The starting design was an 88-residue helical minibinder against a heavy-metal chelation domain-containing protein from Pelotomaculum propionicicum.

Target, possibly one domain of the protein: MPVGQLAKHIKSWNFFDAAIGLAAINSVINTPERIKQLSGIAASDHKQISVFDYFADMIKGKNVAVIGHFPGLEKLAESCQLSILDRLPKAGDYPDPACEYILPTQDFVFITASTLVNKTLPRLLELSRNAFTVLWGPSTPMTPVLFNYGIDMLYGTVVVAQQSTRQSVEEGGTRSTFEQVSAYKVSLETNKRVKIF

Starting design: SDELLEIIYDLLKYSIGLFLVFEYPDDIEDEGIKIESIEDVEEFLGDDGEELMEFLLEESEDMSIEDIAEFFSSSLSSFFKEEIKKRR

The two are predicted to dock like this:
Amino acid sequence: MPVGQLAKHIKSWNFFDAAIGLAAINSVINTPERIKQLSGIAASDHKQISVFDYFADMIKGKNVAVIGHFPGLEKLAESCQLSILDRLPKAGDYPDPACEYILPTQDFVFITASTLVNKTLPRLLELSRNAFTVLWGPSTPMTPVLFNYGIDMLYGTVVVAQQSTRQSVEEGGTRSTFEQVSAYKVSLETNKRVKIF
Amino acid sequence: SDELLEIIYDLLKYSIGLFLVFEYPDDIEDEGIKIESIEDVEEFLGDDGEELMEFLLEESEDMSIEDIAEFFSSSLSSFFKEEIKKRR
Repeated sequence: MPVGQLAKHIKSWNFFDAAIGLAAINSVINTPERIKQLSGIAASDHKQISVFDYFADMIKGKNVAVIGHFPGLEKLAESCQLSILDRLPKAGDYPDPACEYILPTQDFVFITASTLVNKTLPRLLELSRNAFTVLWGPSTPMTPVLFNYGIDMLYGTVVVAQQSTRQSVEEGGTRSTFEQVSAYKVSLETNKRVKIF
Repeated sequence: SDELLEIIYDLLKYSIGLFLVFEYPDDIEDEGIKIESIEDVEEFLGDDGEELMEFLLEESEDMSIEDIAEFFSSSLSSFFKEEIKKRR
């Protein structure tokens, strides 16, 4: 790709355009059929718990950093050495300066997928290279391609659309069909052998 | 940064590979086309496919979300059908 065309693409990947681009990518990648192929089980059969509950026993007594916001996260500080880095930088490619000092010494690092939107993910991954690193949140692209970048686990969401039939009781009776949408928490780990397609 | 762009392009190429494998499985198999890696997707796209991807990104900059989805779907479907035909 010519350097001038690359620079043009960088200019179009701003916060708003990046969020739209990520949503479009995830609409193709994060499907029930794909997650079943990659993980071996249906999206609805994955444990429906938070990523932090999934890791609760593994992080006990460990140095843990979380980049992103999650309600009730402060409770984890009762069982681990928790650092919460939830401030987003102003326009730019660099994370909160505190990450430079905190992340290199962590056992576990949880990084919200919105860091693809605010463009801080590459630096965060480099700083977290000594930790078990989890990319999490509903914006997480659920693809093994990301394991090439120092991510050990993906913890995201897949939406399943189902048609339902309903019959109401009235004089004459009626039948209707509507679409029911369910969101399931799903995970992928780096050490599983899977075909990426 | 260059690192972020690399991640984004790999995600886009992965999305294209999924589209090829799941929307055109018989055409891919009948023509002996292998889509098993990102490198296979890059080979399928060629310079023309990469130019189309750049064009779509530029033209969609001012579109609504609904218009972007329709624009990408129709443009890529036409390109993929043409590329599969060329390999017959």

All structures and outcomes here were computed rather than measured, and real binding may differ.

The binder's first helix made most of the contacts. Its L11 sat against target I25, P141 and L146, while its Y14 lay among target I29, T143, V145, I196 and F197, hydrogen-bonding to R34 and the I196 backbone. Binder L18, I35 and V41 also gathered around target F197.

Trial 1 combined L11Y, at that hydrophobic contact, with E54M in helix 4, where the glutamate had no steady partner. The variant was predicted to bind far worse. It could not be placed reliably on the target, perhaps because tyrosine was too bulky for the leucine's site, though E54M may have contributed.

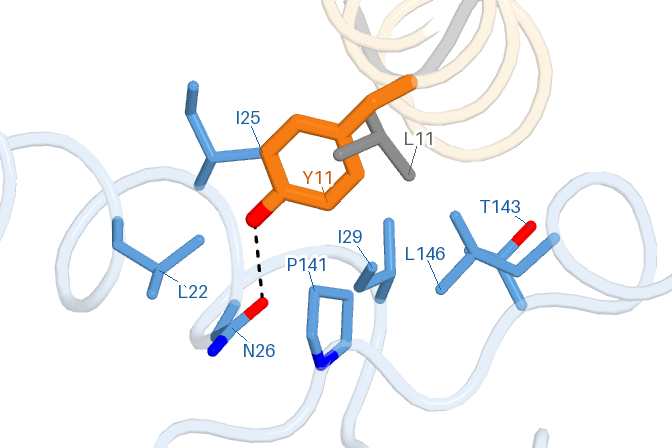
L11Y near target I25, P141 and L146, with the old side chain gray, the new one orange and target residues blue. Here and below, any dashes link polar atoms that lie close in one sampled model; the description keeps to bonds found in a majority of the models.

Trial 2 made D10N in helix 1 and V41L in helix 3. The aspartate had hydrogen-bonded to target Y149, and the valine had touched target F197. Binding became far less likely, by the model, and no dependable pose emerged. Either the lost charge or crowding at F197 could have been responsible.

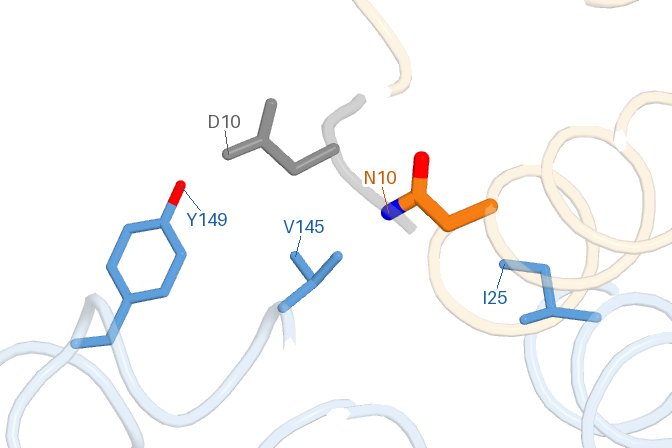
D10N with target I25, V145 and Y149.

Trial 3 introduced E83K at a helix 5 position with no lasting target contact. The modelled interaction got stronger, and the replacement was kept. K83 found no partner either, but the pose shifted: binder I68 met target A24, and binder I65 left target I20. The charge reversal may have acted indirectly.

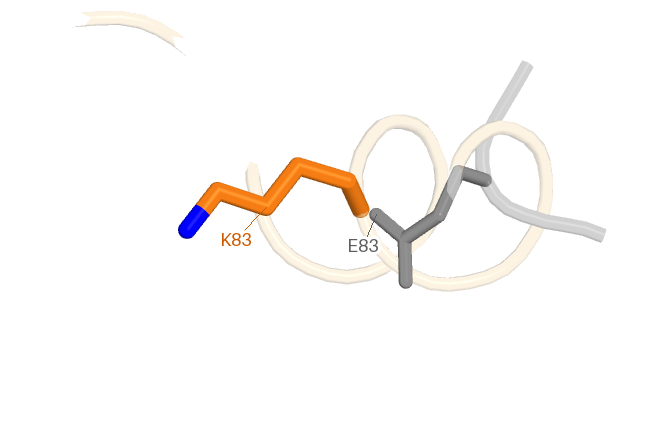
E83K, with no target residue near enough to draw.

Trial 4 tested D10N alone, where the aspartate now touched target V145 as well as Y149. This was expected to reduce affinity relative to the best design so far. N10 kept the hydrogen bond to Y149 but lost the packing, and a backbone hydrogen bond from binder E6 to Y149 disappeared. Since the two side chains are similar in size, the negative charge may have mattered.

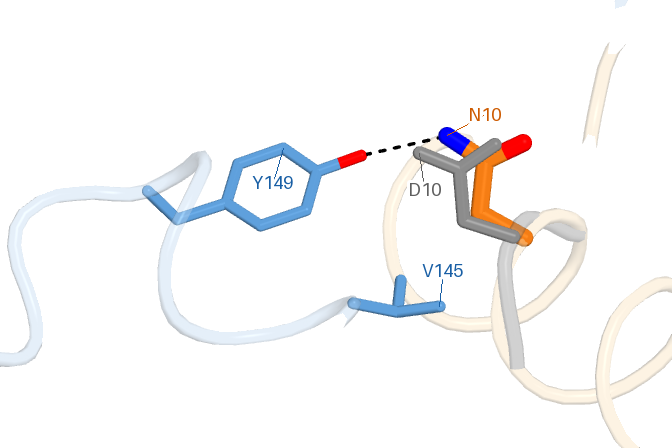
D10N beside target V145 and Y149.

Trial 5 made L4I early in helix 1, where leucine rested on target K119 and P122. The design was predicted to bind better and was carried forward. I4 kept both contacts and added target L116, while binder L5 and L57 reached target W13. Engaging L116 may have seated this end of the helix better.

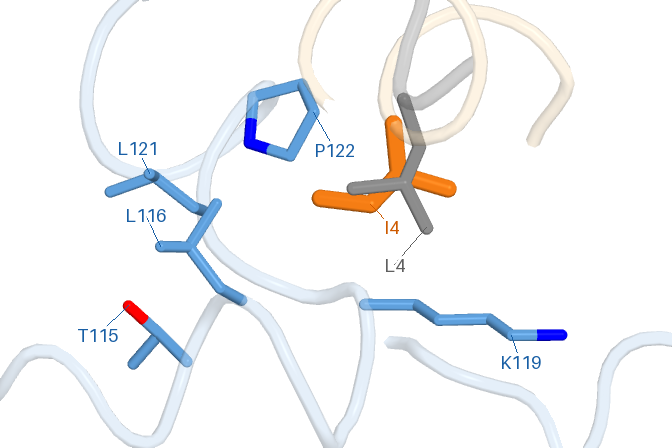
L4I among target L116, K119 and P122.

Trial 6 brought together I8A, L11I, V41S and E54N. On the target, the old residues touched W13, the I25/P141/L146 patch, F197 and H9, respectively. The modelled interaction got much weaker, leaving no trustworthy pose. Shrinking two hydrophobic side chains and reshaping a third probably cost packing, but no single replacement could be blamed.

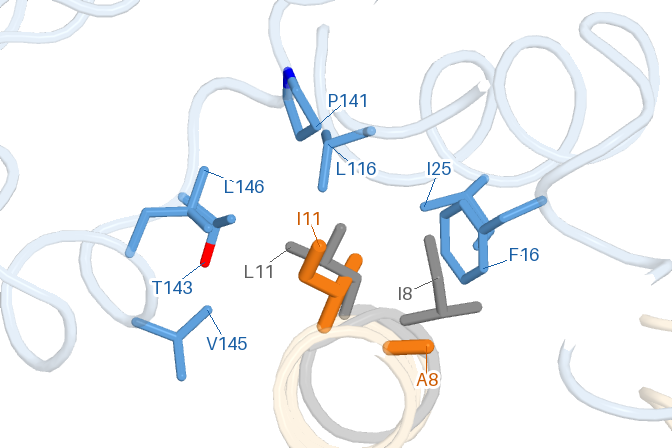
L11I and I8A with target F16, I25, P141 and L146.

In trial 7, L18F replaced a helix 1 leucine lying against target R34 and F197. The variant was less likely to bind, by the model. F18 added target V28, but binder L57 and E61 lost touch with target W13 and D17. The larger ring may have nudged the binder away elsewhere.

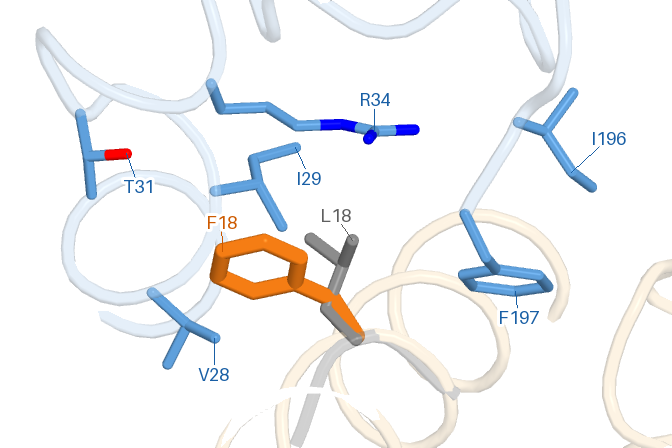
L18F near target V28, R34 and F197.

Trial 8 paired Y14F with E50R. The tyrosine hydrogen-bonded to the target's I196 backbone, whereas the helix 4 glutamate only grazed target L6. The pair was expected to reduce affinity greatly. F14 retained the ring contacts and added target P144, but had no hydroxyl for the hydrogen bond. That loss seemed the likelier cause, although R50, which had no steady contact, was not tested alone.

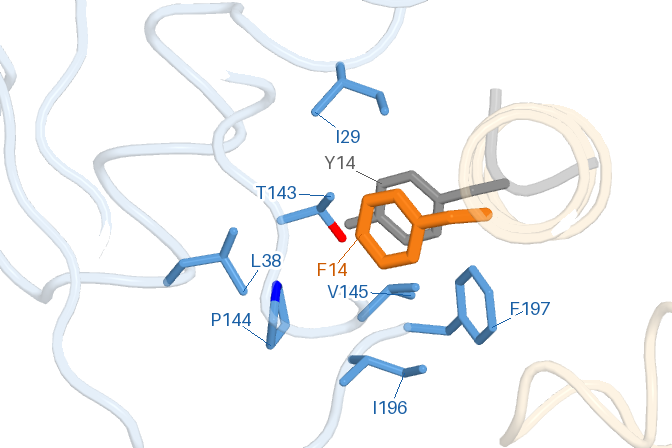
Y14F among target I29, V145, I196 and F197.

Trial 9 changed residues with no regular target partners: D27E and I28L in helix 2, and E70K and S73K in helix 5. The result was predicted to bind better, and all four were kept. Only K73 reached the target, at S27 and V28, while binder L12 gained target I25 and binder S15 gained I25 and I29. Lysine's length plausibly extended the interface, though the gain belonged to the group.

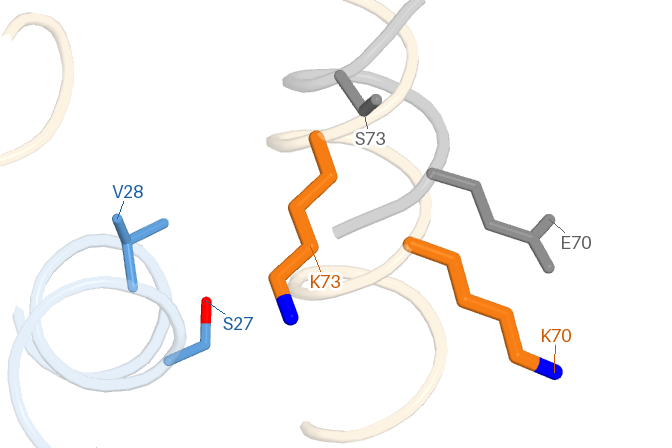
S73K and E70K with target S27 and V28.

Trial 10 made L11K alone, where leucine touched target I25, L116, P141 and L146. By the model, this variant was far less likely to bind. It had no reliable placement, probably because burying a charge among nonpolar side chains is costly.

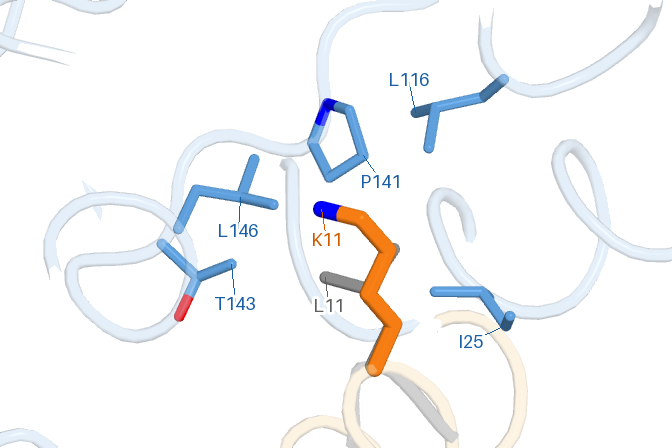
L11K with target I25, L116, P141 and L146.

Trial 11, K73I, exchanged the lysine lying across target S27 and V28. The modelled interaction got weaker. I73 made no steady contact, binder Y14 lost its hydrogen bond to target R34, and binder S15 left target I25 and I29. Isoleucine, like the original serine, was probably too short to reach.

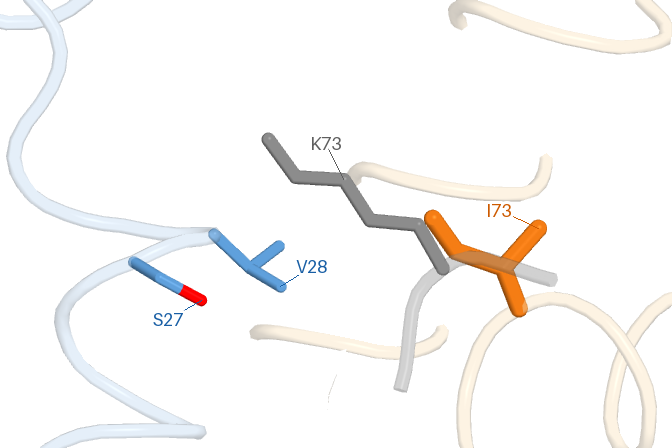
K73I beside target S27 and V28.

Trial 12 combined S37F, at a loop serine that brushed target I196 and F197, with E51V, outside the interface in helix 4. Predicted binding was far worse. F37 settled on target V194 and K195, and binder E36 formed a backbone hydrogen bond with target I196, but binder S15 and F22 lost contacts. The loop's new grip may have come at the expense of helix 1, with the part played by E51V unknown.

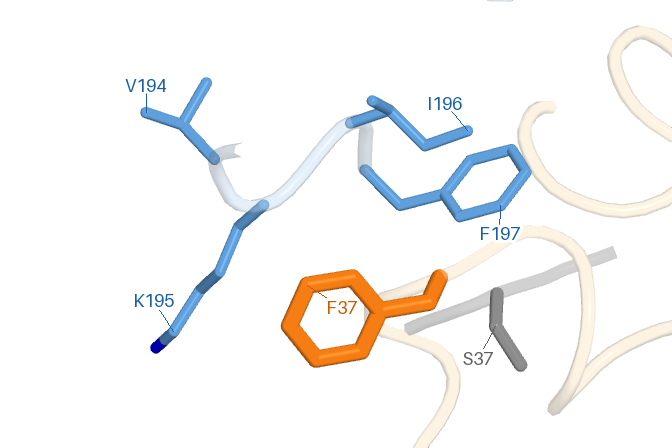
S37F near target V194, K195, I196 and F197.

Trial 13 made D10E, at the hydrogen bond to target Y149, and M53K, at a helix 4 methionine without a steady partner. Together they were expected to enhance affinity, giving a new best design so far. E10 only skimmed target V145 and Y149, K53 brushed target H9, and binder F19 gained target V28. These contacts explained little, but suggested that charge at position 10 might matter more than the hydrogen bond.

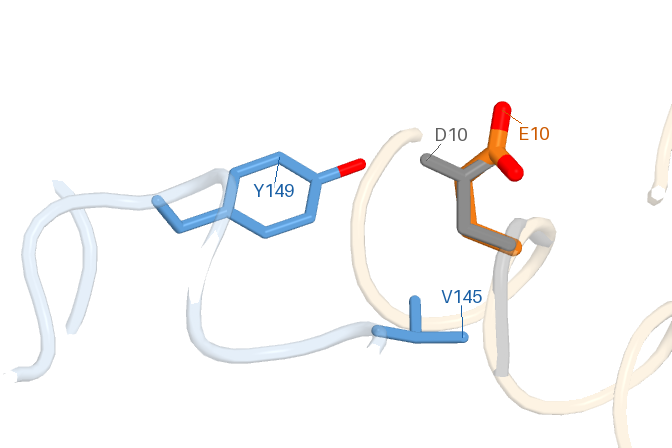
D10E beside target V145 and Y149.

Trial 14 paired I4N with K53Y. The isoleucine lay against target L116, K119 and P122, and the lysine was just within reach of target H9. The modelled interaction got stronger, and both replacements were retained. N4 kept the K119 and P122 contacts and hydrogen-bonded to the L116 backbone, binder I7 also met L116, and Y53 had no steady partner. The amide may have offered another way to hold L116, though its effect was not isolated.

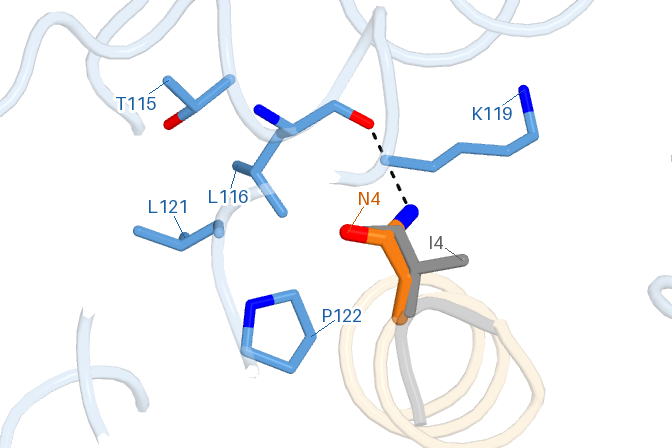
I4N among target L116, K119 and P122.

In trial 15, S15Q replaced a helix 1 serine tucked against target I25, V28 and I29. A large reduction in affinity was expected. Q15 touched only V28, binder F19 and F22 lost target V28 and Q37, and binder K73 lost a hydrogen bond to the target's S27 backbone. Glutamine was probably too large for so close an approach.

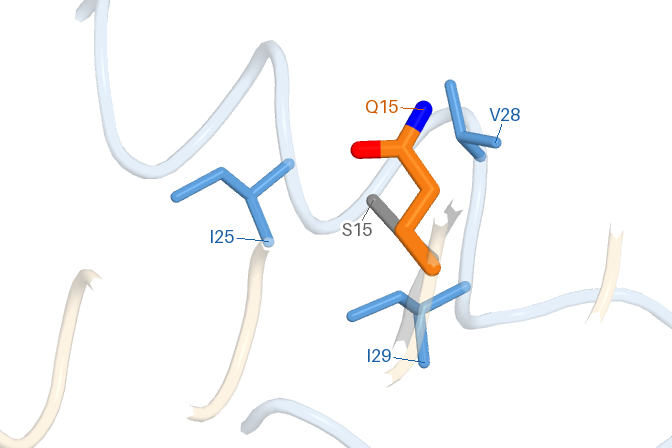
S15Q with target I25, V28 and I29.

Trial 16 made L11M, where leucine met target I25, P141 and L146, and E51Y, where glutamate had no lasting contact. The variant was predicted to bind worse. M11 added target L116 and T143, but binder I7 lost L116, and Y51 stayed out of contact. Flexible methionine may have fitted less well despite touching more, although E51Y could have contributed.

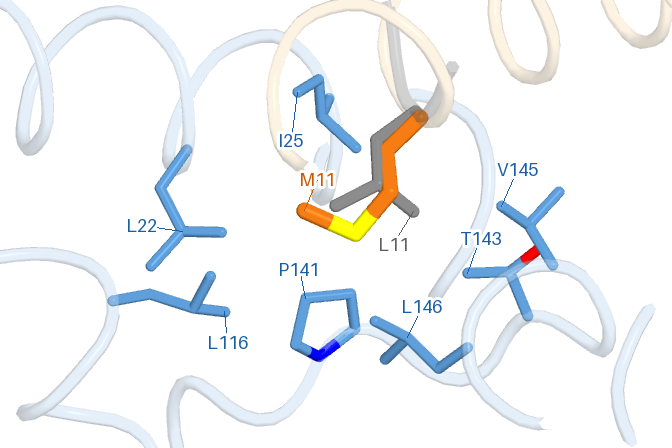
L11M among target I25, L116, P141, T143 and L146.

The best design overall came from trial 14 and was predicted to bind far better than the start. It carried L4N, D10E, D27E, I28L, M53Y, E70K, S73K and E83K.

Final design: SDENLEIIYELLKYSIGLFLVFEYPDELEDEGIKIESIEDVEEFLGDDGEELYEFLLEESEDMSIEDIAKFFKSSLSSFFKEKIKKRR

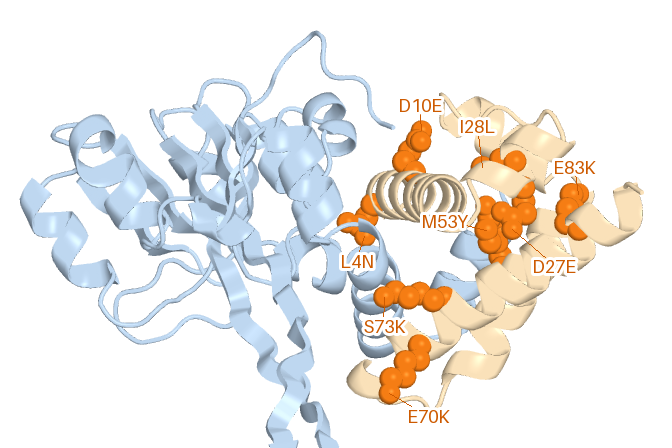
The final complex, with the target pale blue, the binder pale orange and side chains that differ from the start as orange spheres.

For this target, the predictions favor a binder whose first helix carries the interface. They prefer leucine at 11 against target I25, P141 and L146, tyrosine at 14 to hydrogen-bond with target R34 and the I196 backbone, a small residue such as serine at 15, and leucine over phenylalanine at 18. Hydrophobic binder residues I35, I38 and V41 flank target F197, while I65, I68 and F72 cover the target helix from I20 to V28.

At the edges, the predictions favor a long lysine at 73, a residue at 4 that engages target L116 and, more tentatively, an acidic residue at 10. Lysine at 83 is also favored, without a direct contact to explain it. They disfavor charge at 11, bulk at 15 and, judging from combined replacements, aromatic rings at 11 or 37 and loss of the hydroxyl at 14. New contacts that displace those of the first helix appear to be a poor trade.